A glutamine flanked by two prolines marked one loop of the binding site on the target, a DUF3617 family protein from Sphingomonadales. The site also took in a helix and several strands, and the binder was a helical minibinder of 66 residues.

Target sequence: MLTALLILAASATGPSADPLAQARAGKVQCVMPNEATKTCMGLTSYKINADGSFETTTTLLIAPQPLITMTVKSPGTVKDGALCGPVNKADFEAALIEMDGKPANDAVVSAVRGQMAGALAPMDGKMGCGTEAPDGTVTVTLDGVAHPEMTQKTKWVNPGDGYKVGQ

Starting binder sequence: MDDEEREELKELLERMFRSFRELRRRYRDDGPGPFMFYLMFRVIVALFGRVDDDELREEFEEFLRA

Predicted complex (target, then binder):
Amino acid sequence: MLTALLILAASATGPSADPLAQARAGKVQCVMPNEATKTCMGLTSYKINADGSFETTTTLLIAPQPLITMTVKSPGTVKDGALCGPVNKADFEAALIEMDGKPANDAVVSAVRGQMAGALAPMDGKMGCGTEAPDGTVTVTLDGVAHPEMTQKTKWVNPGDGYKVGQ
Amino acid sequence: MDDEEREELKELLERMFRSFRELRRRYRDDGPGPFMFYLMFRVIVALFGRVDDDELREEFEEFLRA
Repeated sequence: MLTALLILAASATGPSADPLAQARAGKVQCVMPNEATKTCMGLTSYKINADGSFETTTTLLIAPQPLITMTVKSPGTVKDGALCGPVNKADFEAALIEMDGKPANDAVVSAVRGQMAGALAPMDGKMGCGTEAPDGTVTVTLDGVAHPEMTQKTKWVNPGDGYKVGQ
Repeated sequence: MDDEEREELKELLERMFRSFRELRRRYRDDGPGPFMFYLMFRVIVALFGRVDDDELREEFEEFLRA
């Protein structure tokens, strides 16, 4: 009786077995969603390779008005139920910087790229891993060390659901 | 930087600062704030260094103390 109830409760736990399941379904990941406005502080799309590795394209909110965004491409792998990839400051140095949907001016580009690369310099070359809980909360490790300040609320959405990077 | 470019950058900074305040207010009860606010803050500081405008700098410093 008690043993059967515990097995039933355990089998009701979510789909953590494949952390790419939602990405395989064609969804994108909205970071820090605002449901009232359907906006994200970050939006990540996934390209999954045949060997199970992936490439992310992440658009980050830098400023809501004017809308300034940074688009970064990074490689990743699945490891122990987590989505992992190296933190490379070079990827941020090469990132696309836009203002109101157009290429940003040189002052903005230089500031965003330089400051983001500088902020990441202490963690450059470390392996970042994100583990998603059933409620969409993602916790982060760098080289296996927990970084609770990097915890993010996330939501998987379809591209047609109207979520966009913004306030 | 010529005077037109300086004025455009000041206008940009005022808009960014105003919108950053509003965004931070929405998330203020989340503790020290997510790492993304730290990144936004660094960009604002870098742009203040290019403008060299004491009034804007004082406004931003006051915001940081709040």

Nothing was measured in the laboratory; all structures and effects on binding were computed. Each mutant was compared with its parent, the best design up to that point. All substitutions were in the binder.

## Mutant 1: M40Q

Binder M40, in helix 2, lay against target L61 and I62. In predicted binding, M40Q lost to the parent. The mutant could not be placed reliably on the target, possibly because a polar amide suited these aliphatic strand residues poorly.

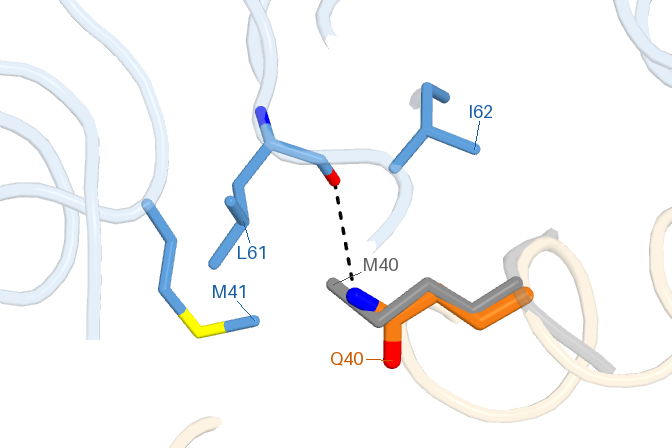
M40Q near target M41, L61 and I62, with the old side chain gray, the new one orange and target residues blue. Dashes in these pictures mark polar contacts in a single prediction; some don't hold up in repeat predictions, and the text doesn't count them.

## Mutant 2: L12I

Binder L12, in helix 1, touched target P66. Introducing L12I was predicted to make binding much tighter, and the mutant became the parent. I12 kept P66 and added target M99, while binder L9 reached target A107. The β-branched side chain probably fitted this nonpolar patch better.

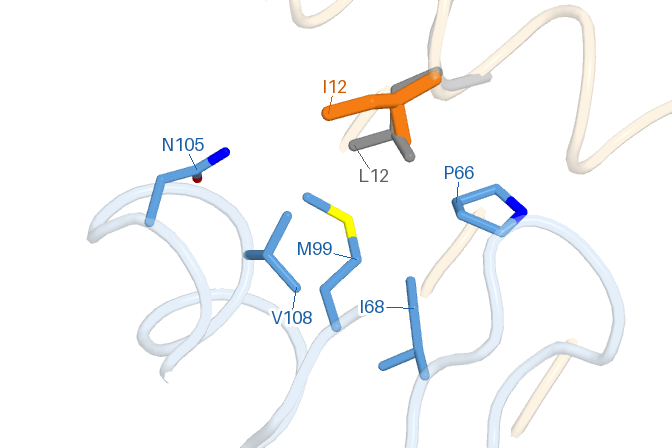
L12I near target P66, I68, M99 and V108.

## Mutant 3: Y27Q

Binder Y27, in helix 1, packed against target Q167 and hydrogen-bonded to it. When Y27Q was introduced, modelled binding was weakened. Q27 found no stable partner. Binder I12 moved from target P66 to V108, and binder S19 left target P64, suggesting that the ring had helped position the whole helix.

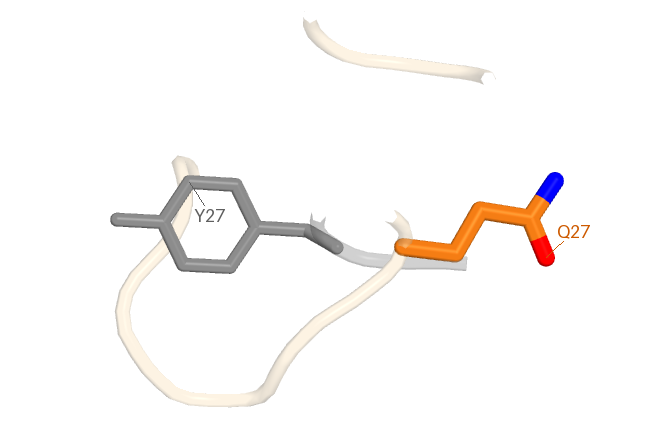
Y27Q, with the old binder overlaid on the new pose and no target residue close enough to draw.

## Mutant 4: R15Q/L23F

In helix 1, binder R15 contacted target P66, and binder L23 contacted target Q167. With R15Q/L23F, the complex was predicted to form more readily, and both substitutions were carried forward. Q15 touched target Q65 and P66, and F23 rested on target L61 and P64. Binder Y27 gained target M41, and binder D30 and P32 gained target M32, although binder S19 lost some packing. A ring plausibly suited the leucine and proline surface, but neither substitution was tested alone.

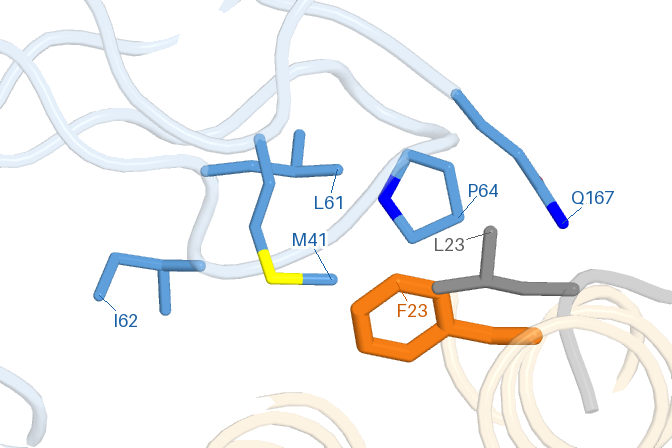
L23F near target M41, L61, P64 and Q167.

## Mutant 5: D30E/R50M

Binder D30, in a loop, touched target M32, and binder R50, in helix 2, touched target A107. Against D30E/R50M, the parent held a large predicted advantage. Both new residues kept the same partners, while binder L47 lost target V108. These modest changes did not explain the penalty or show which substitution caused it.

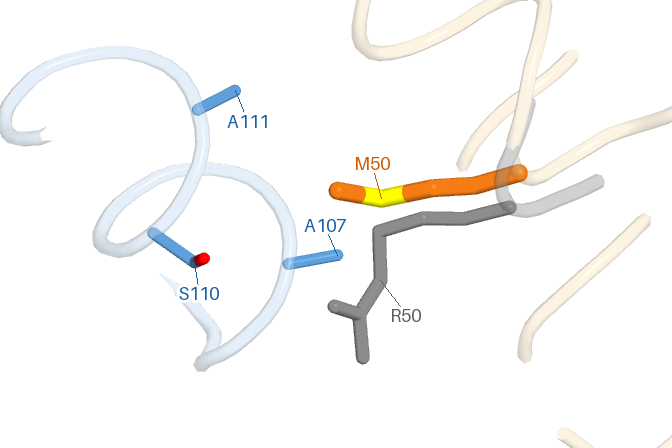
R50M near target A107, S110 and A111.

## Mutant 6: V43L

Binder V43, in helix 2, sat against A111, V112 and Q115 of the target helix. V43L was expected to make essentially no difference to binding, and the parent was retained. L43 kept A111 and V112 but not Q115. Elsewhere, binder E8 gained a hydrogen bond to target N105 and binder M16 lost target I68, among other shifts that apparently cancelled out.

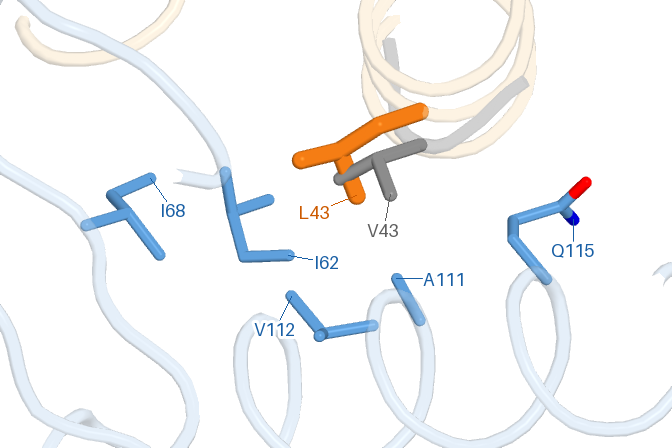
V43L near target I62, A111, V112 and Q115.

## Mutant 7: V43F

V43F replaced the same valine, which faced target A111, V112 and Q115. Predicted binding was greatly weakened. F43 kept A111 and V112 and reached target I62 and I68, while binder M16 lost both I68 and its backbone hydrogen bond with target Q65. Since leucine was tolerated, the bulkier, rigid ring probably crowded the interface.

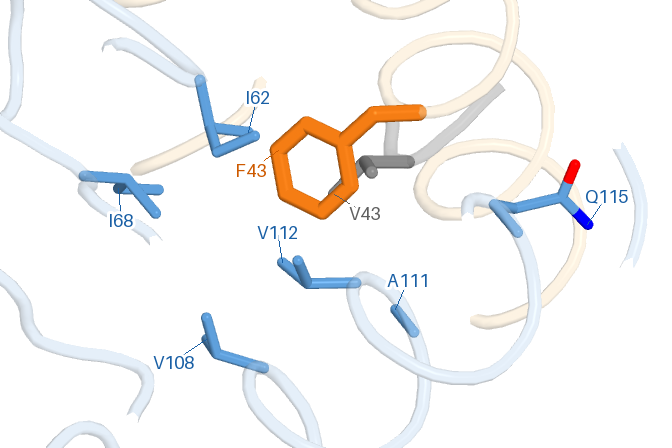
V43F near target I62, I68, A111 and V112.

## Mutant 8: M16Q

Binder M16, in helix 1, contacted target A63 and I68 and shared a backbone hydrogen bond with target Q65. With M16Q, the complex was computed to form far less readily, and no dependable binding geometry emerged. Glutamine has a similar length and the same backbone groups, so the loss of nonpolar character was the likely cause.

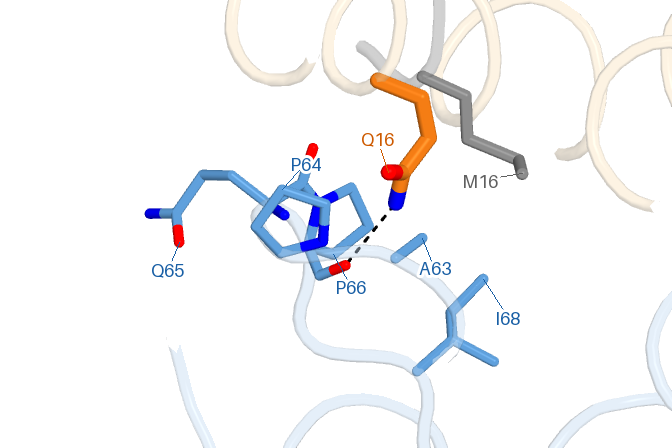
M16Q near target A63, Q65 and I68.

## Mutant 9: D30P/L47Q

Binder D30 touched target M32, and binder L47, in helix 2, covered target A107, V108 and A111. The prediction strongly favored the parent over D30P/L47Q. The mutant's placement was uncertain. Proline could have strained the loop, or glutamine could have mismatched the nonpolar helix face; this pair could not distinguish the two.

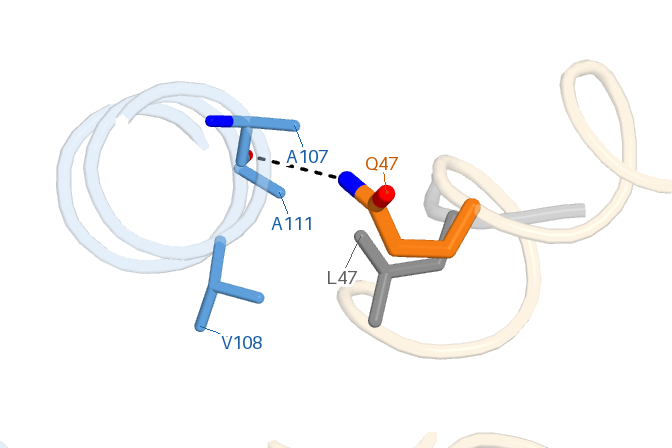
L47Q near target A107, V108 and A111.

## Mutant 10: L47H

L47H alone replaced the leucine on target A107, V108 and A111. It was predicted to make binding much weaker, and again no credible arrangement was found. These target side chains offer no hydrogen-bonding partners, which may explain why both mutants with a polar residue here fared poorly.

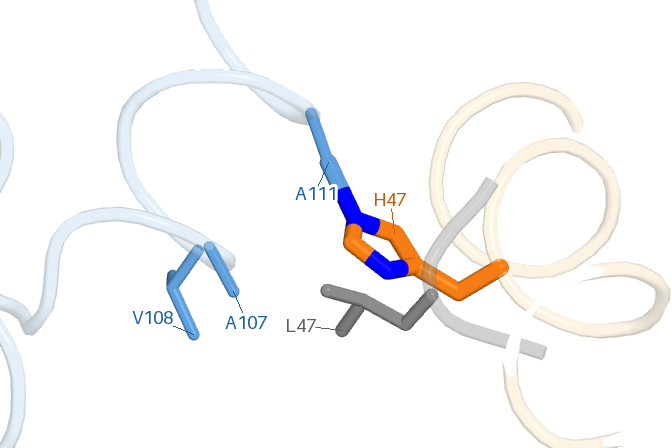
L47H near target A107, V108 and A111.

## Mutant 11: E61Q

Binder E61, in helix 3, had no persistent contact with the target. When E61Q was introduced, computed binding improved, and the mutant became the parent. Q61 made no lasting contact either. Binder S19 gained packing on target Q65 and binder F35 on target L2, while binder M16 lost its backbone hydrogen bond. Removing a negative charge may have helped indirectly, but the contacts gave no clear reason.

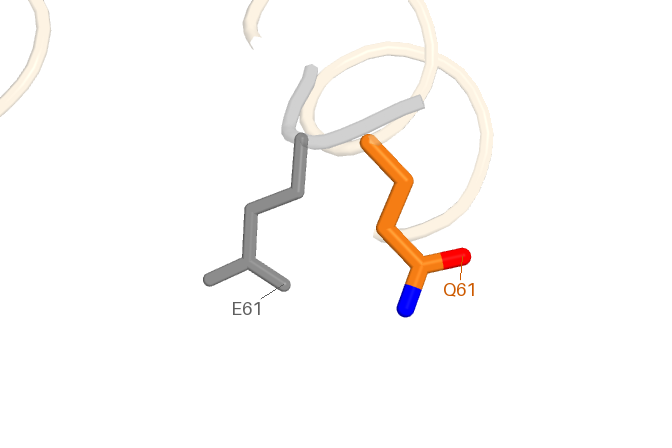
E61Q, with no target residue close enough to draw.

## Mutant 12: G31P

Binder G31, in the loop before helix 2, only grazed target E149 and T151. With G31P, the modelled complex formed less readily. P31 brushed the same residues and target M32 and Q152, and binder M16 regained its backbone hydrogen bond. The contacts did not account for the decline; the turn may have needed glycine's conformational freedom.

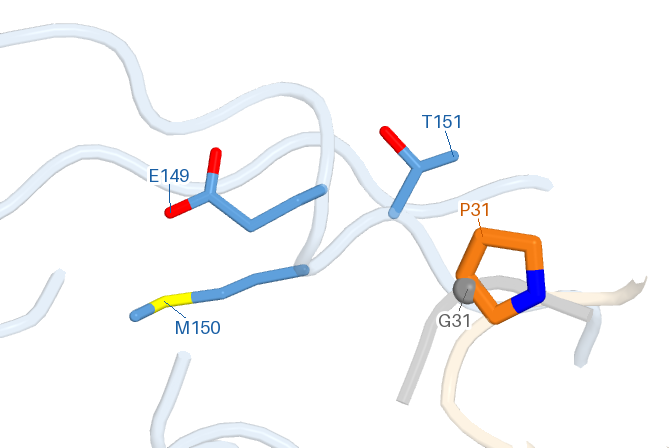
G31P near target E149, M150 and T151.

## Mutant 13: M36F

Binder M36, in helix 2, rested on target M41. M36F trailed the parent by a wide margin in predicted binding. F36 kept M41 and added target L61, but binder D30 and P32 lost target M32, and binder F35 lost target M116. The ring seemed to gain contact at its neighbors' expense.

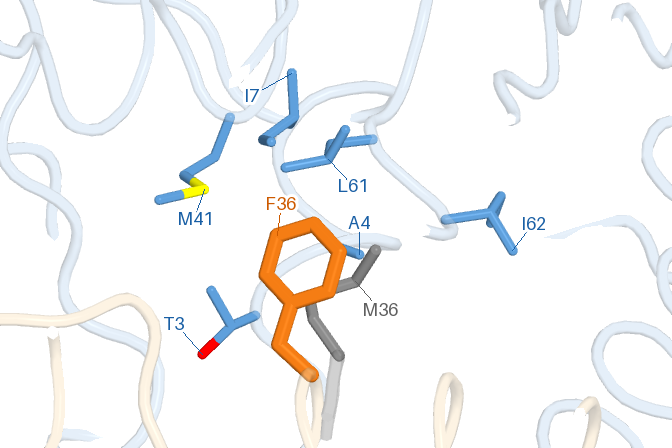
M36F near target M41, L61 and I62.

## Mutant 14: E8D/M36F

Binder E8, in helix 1, lightly touched target M99 and N105, and binder M36 contacted target M41. E8D/M36F was expected to make binding weaker. The shorter D8 held no stable contact, and F36 lay on target L2 and M41. Binder F35 again lost target M116, and binder V43 lost target A111, consistent with the ring disturbing helix 2.

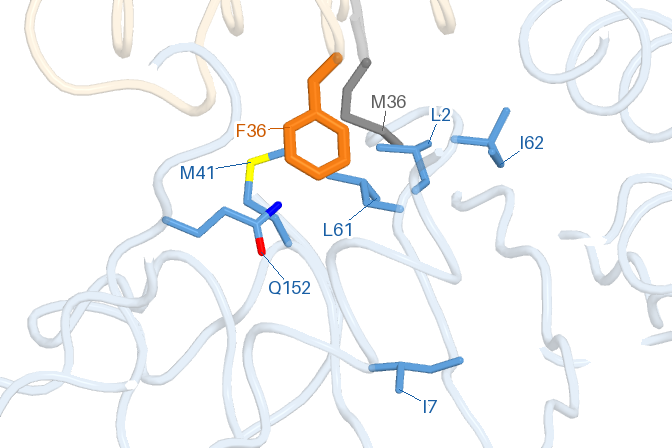
M36F, in the E8D/M36F mutant, near target L2, M41 and L61.

## Mutant 15: R26K/M36F

Binder R26, in helix 1, skimmed target P33, N34 and Q167, and binder M36 contacted target M41. When R26K/M36F was introduced, predicted binding was weakened. K26 stayed marginally in touch with N34 and Q167, and F36 exchanged M41 for target L61. Both paired mutants lost less than M36F alone, for unclear reasons. Every F36 mutant separated binder F35 from target M116, suggesting that flexible methionine fitted better.

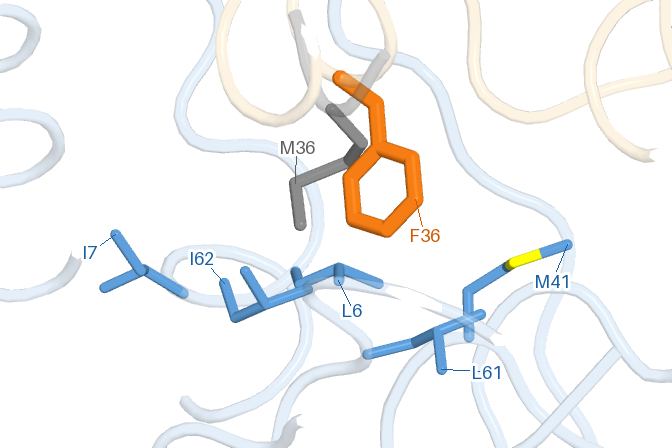
M36F, in the R26K/M36F mutant, near target M41, L61 and I62.

## Mutant 16: L9G

Binder L9, in helix 1, packed against target A107. With L9G, the complex was predicted to form much less readily, and its geometry could not be assigned with confidence. Glycine removed the nonpolar side chain and may also have destabilized the helix.

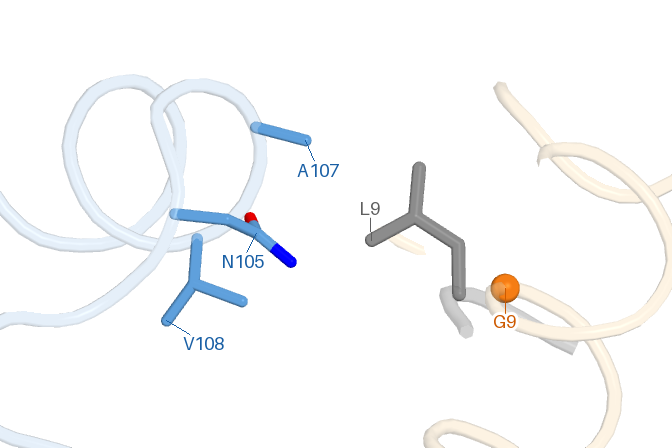
L9G near target N105, A107 and V108.

## Mutant 17: F23Y/F35I

Binder F23 lay on target L61 and P64, and binder F35, in helix 2, spanned target L2, T3, M116 and A119. Against F23Y/F35I, the predicted advantage went heavily to the parent. Y23 only brushed target Q167, I35 had no consistent partner, and binder Y27, D30 and P32 lost packing. The added hydroxyl, the shorter reach of isoleucine, or both may have been responsible.

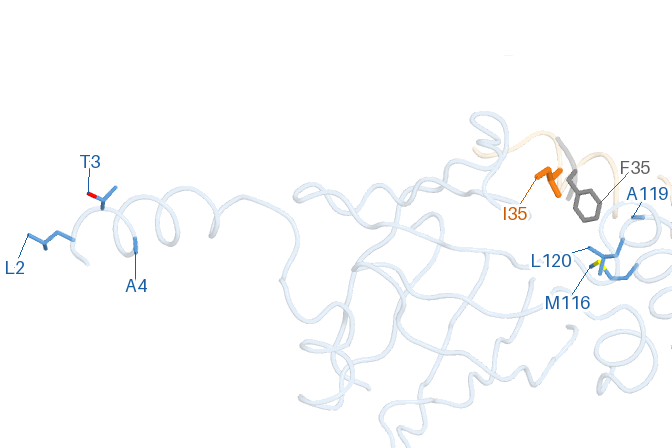
F35I near target L2, T3, M116 and A119.

## Final design and target preferences

The best design, mutant 11, carried L12I/R15Q/L23F/E61Q. It was predicted to bind far better than the starting design, with a confidently modelled interface.

Final binder sequence: MDDEEREELKEILEQMFRSFREFRRRYRDDGPGPFMFYLMFRVIVALFGRVDDDELREEFQEFLRA

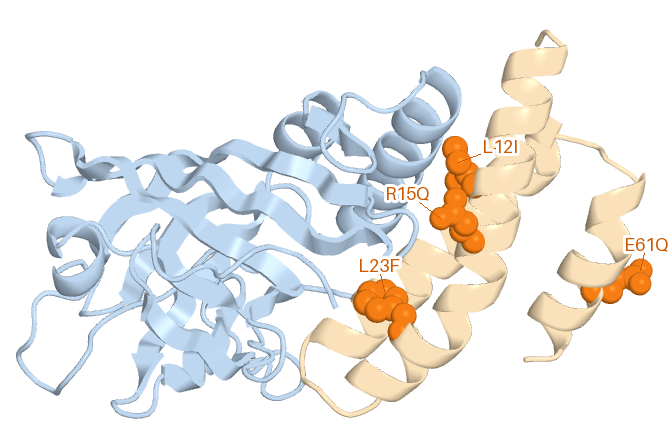
The final complex, with the target pale blue, the binder pale orange and side chains that differ from the start as orange spheres.

The predictions favored a largely nonpolar interface with closely fitted side chains. On binder helix 1, they favored leucine at 9 against target A107, isoleucine at 12 against target P66 and M99, methionine at 16 against target I68, and tyrosine at 27 near target M41. Glutamine at 15 and phenylalanine at 23, on the target's 61–66 segment, were supported only as a pair.

On binder helix 2, they favored methionine at 36 and 40 against the target's strands, and valine or leucine at 43 and leucine at 47 against its helix. Binder F35 covered target M116 and A119, and binder R42 hydrogen-bonded to target Q115, although F35 was never varied alone and R42 was not varied at all. Away from the interface, glutamine was preferred to glutamate at binder position 61.

The binder substitutions to avoid, according to the predictions, were polar residues at 16, 40 and 47, glutamine at 27, glycine at 9, proline at 31, and phenylalanine at 36 or 43, where extra local contact came with losses nearby.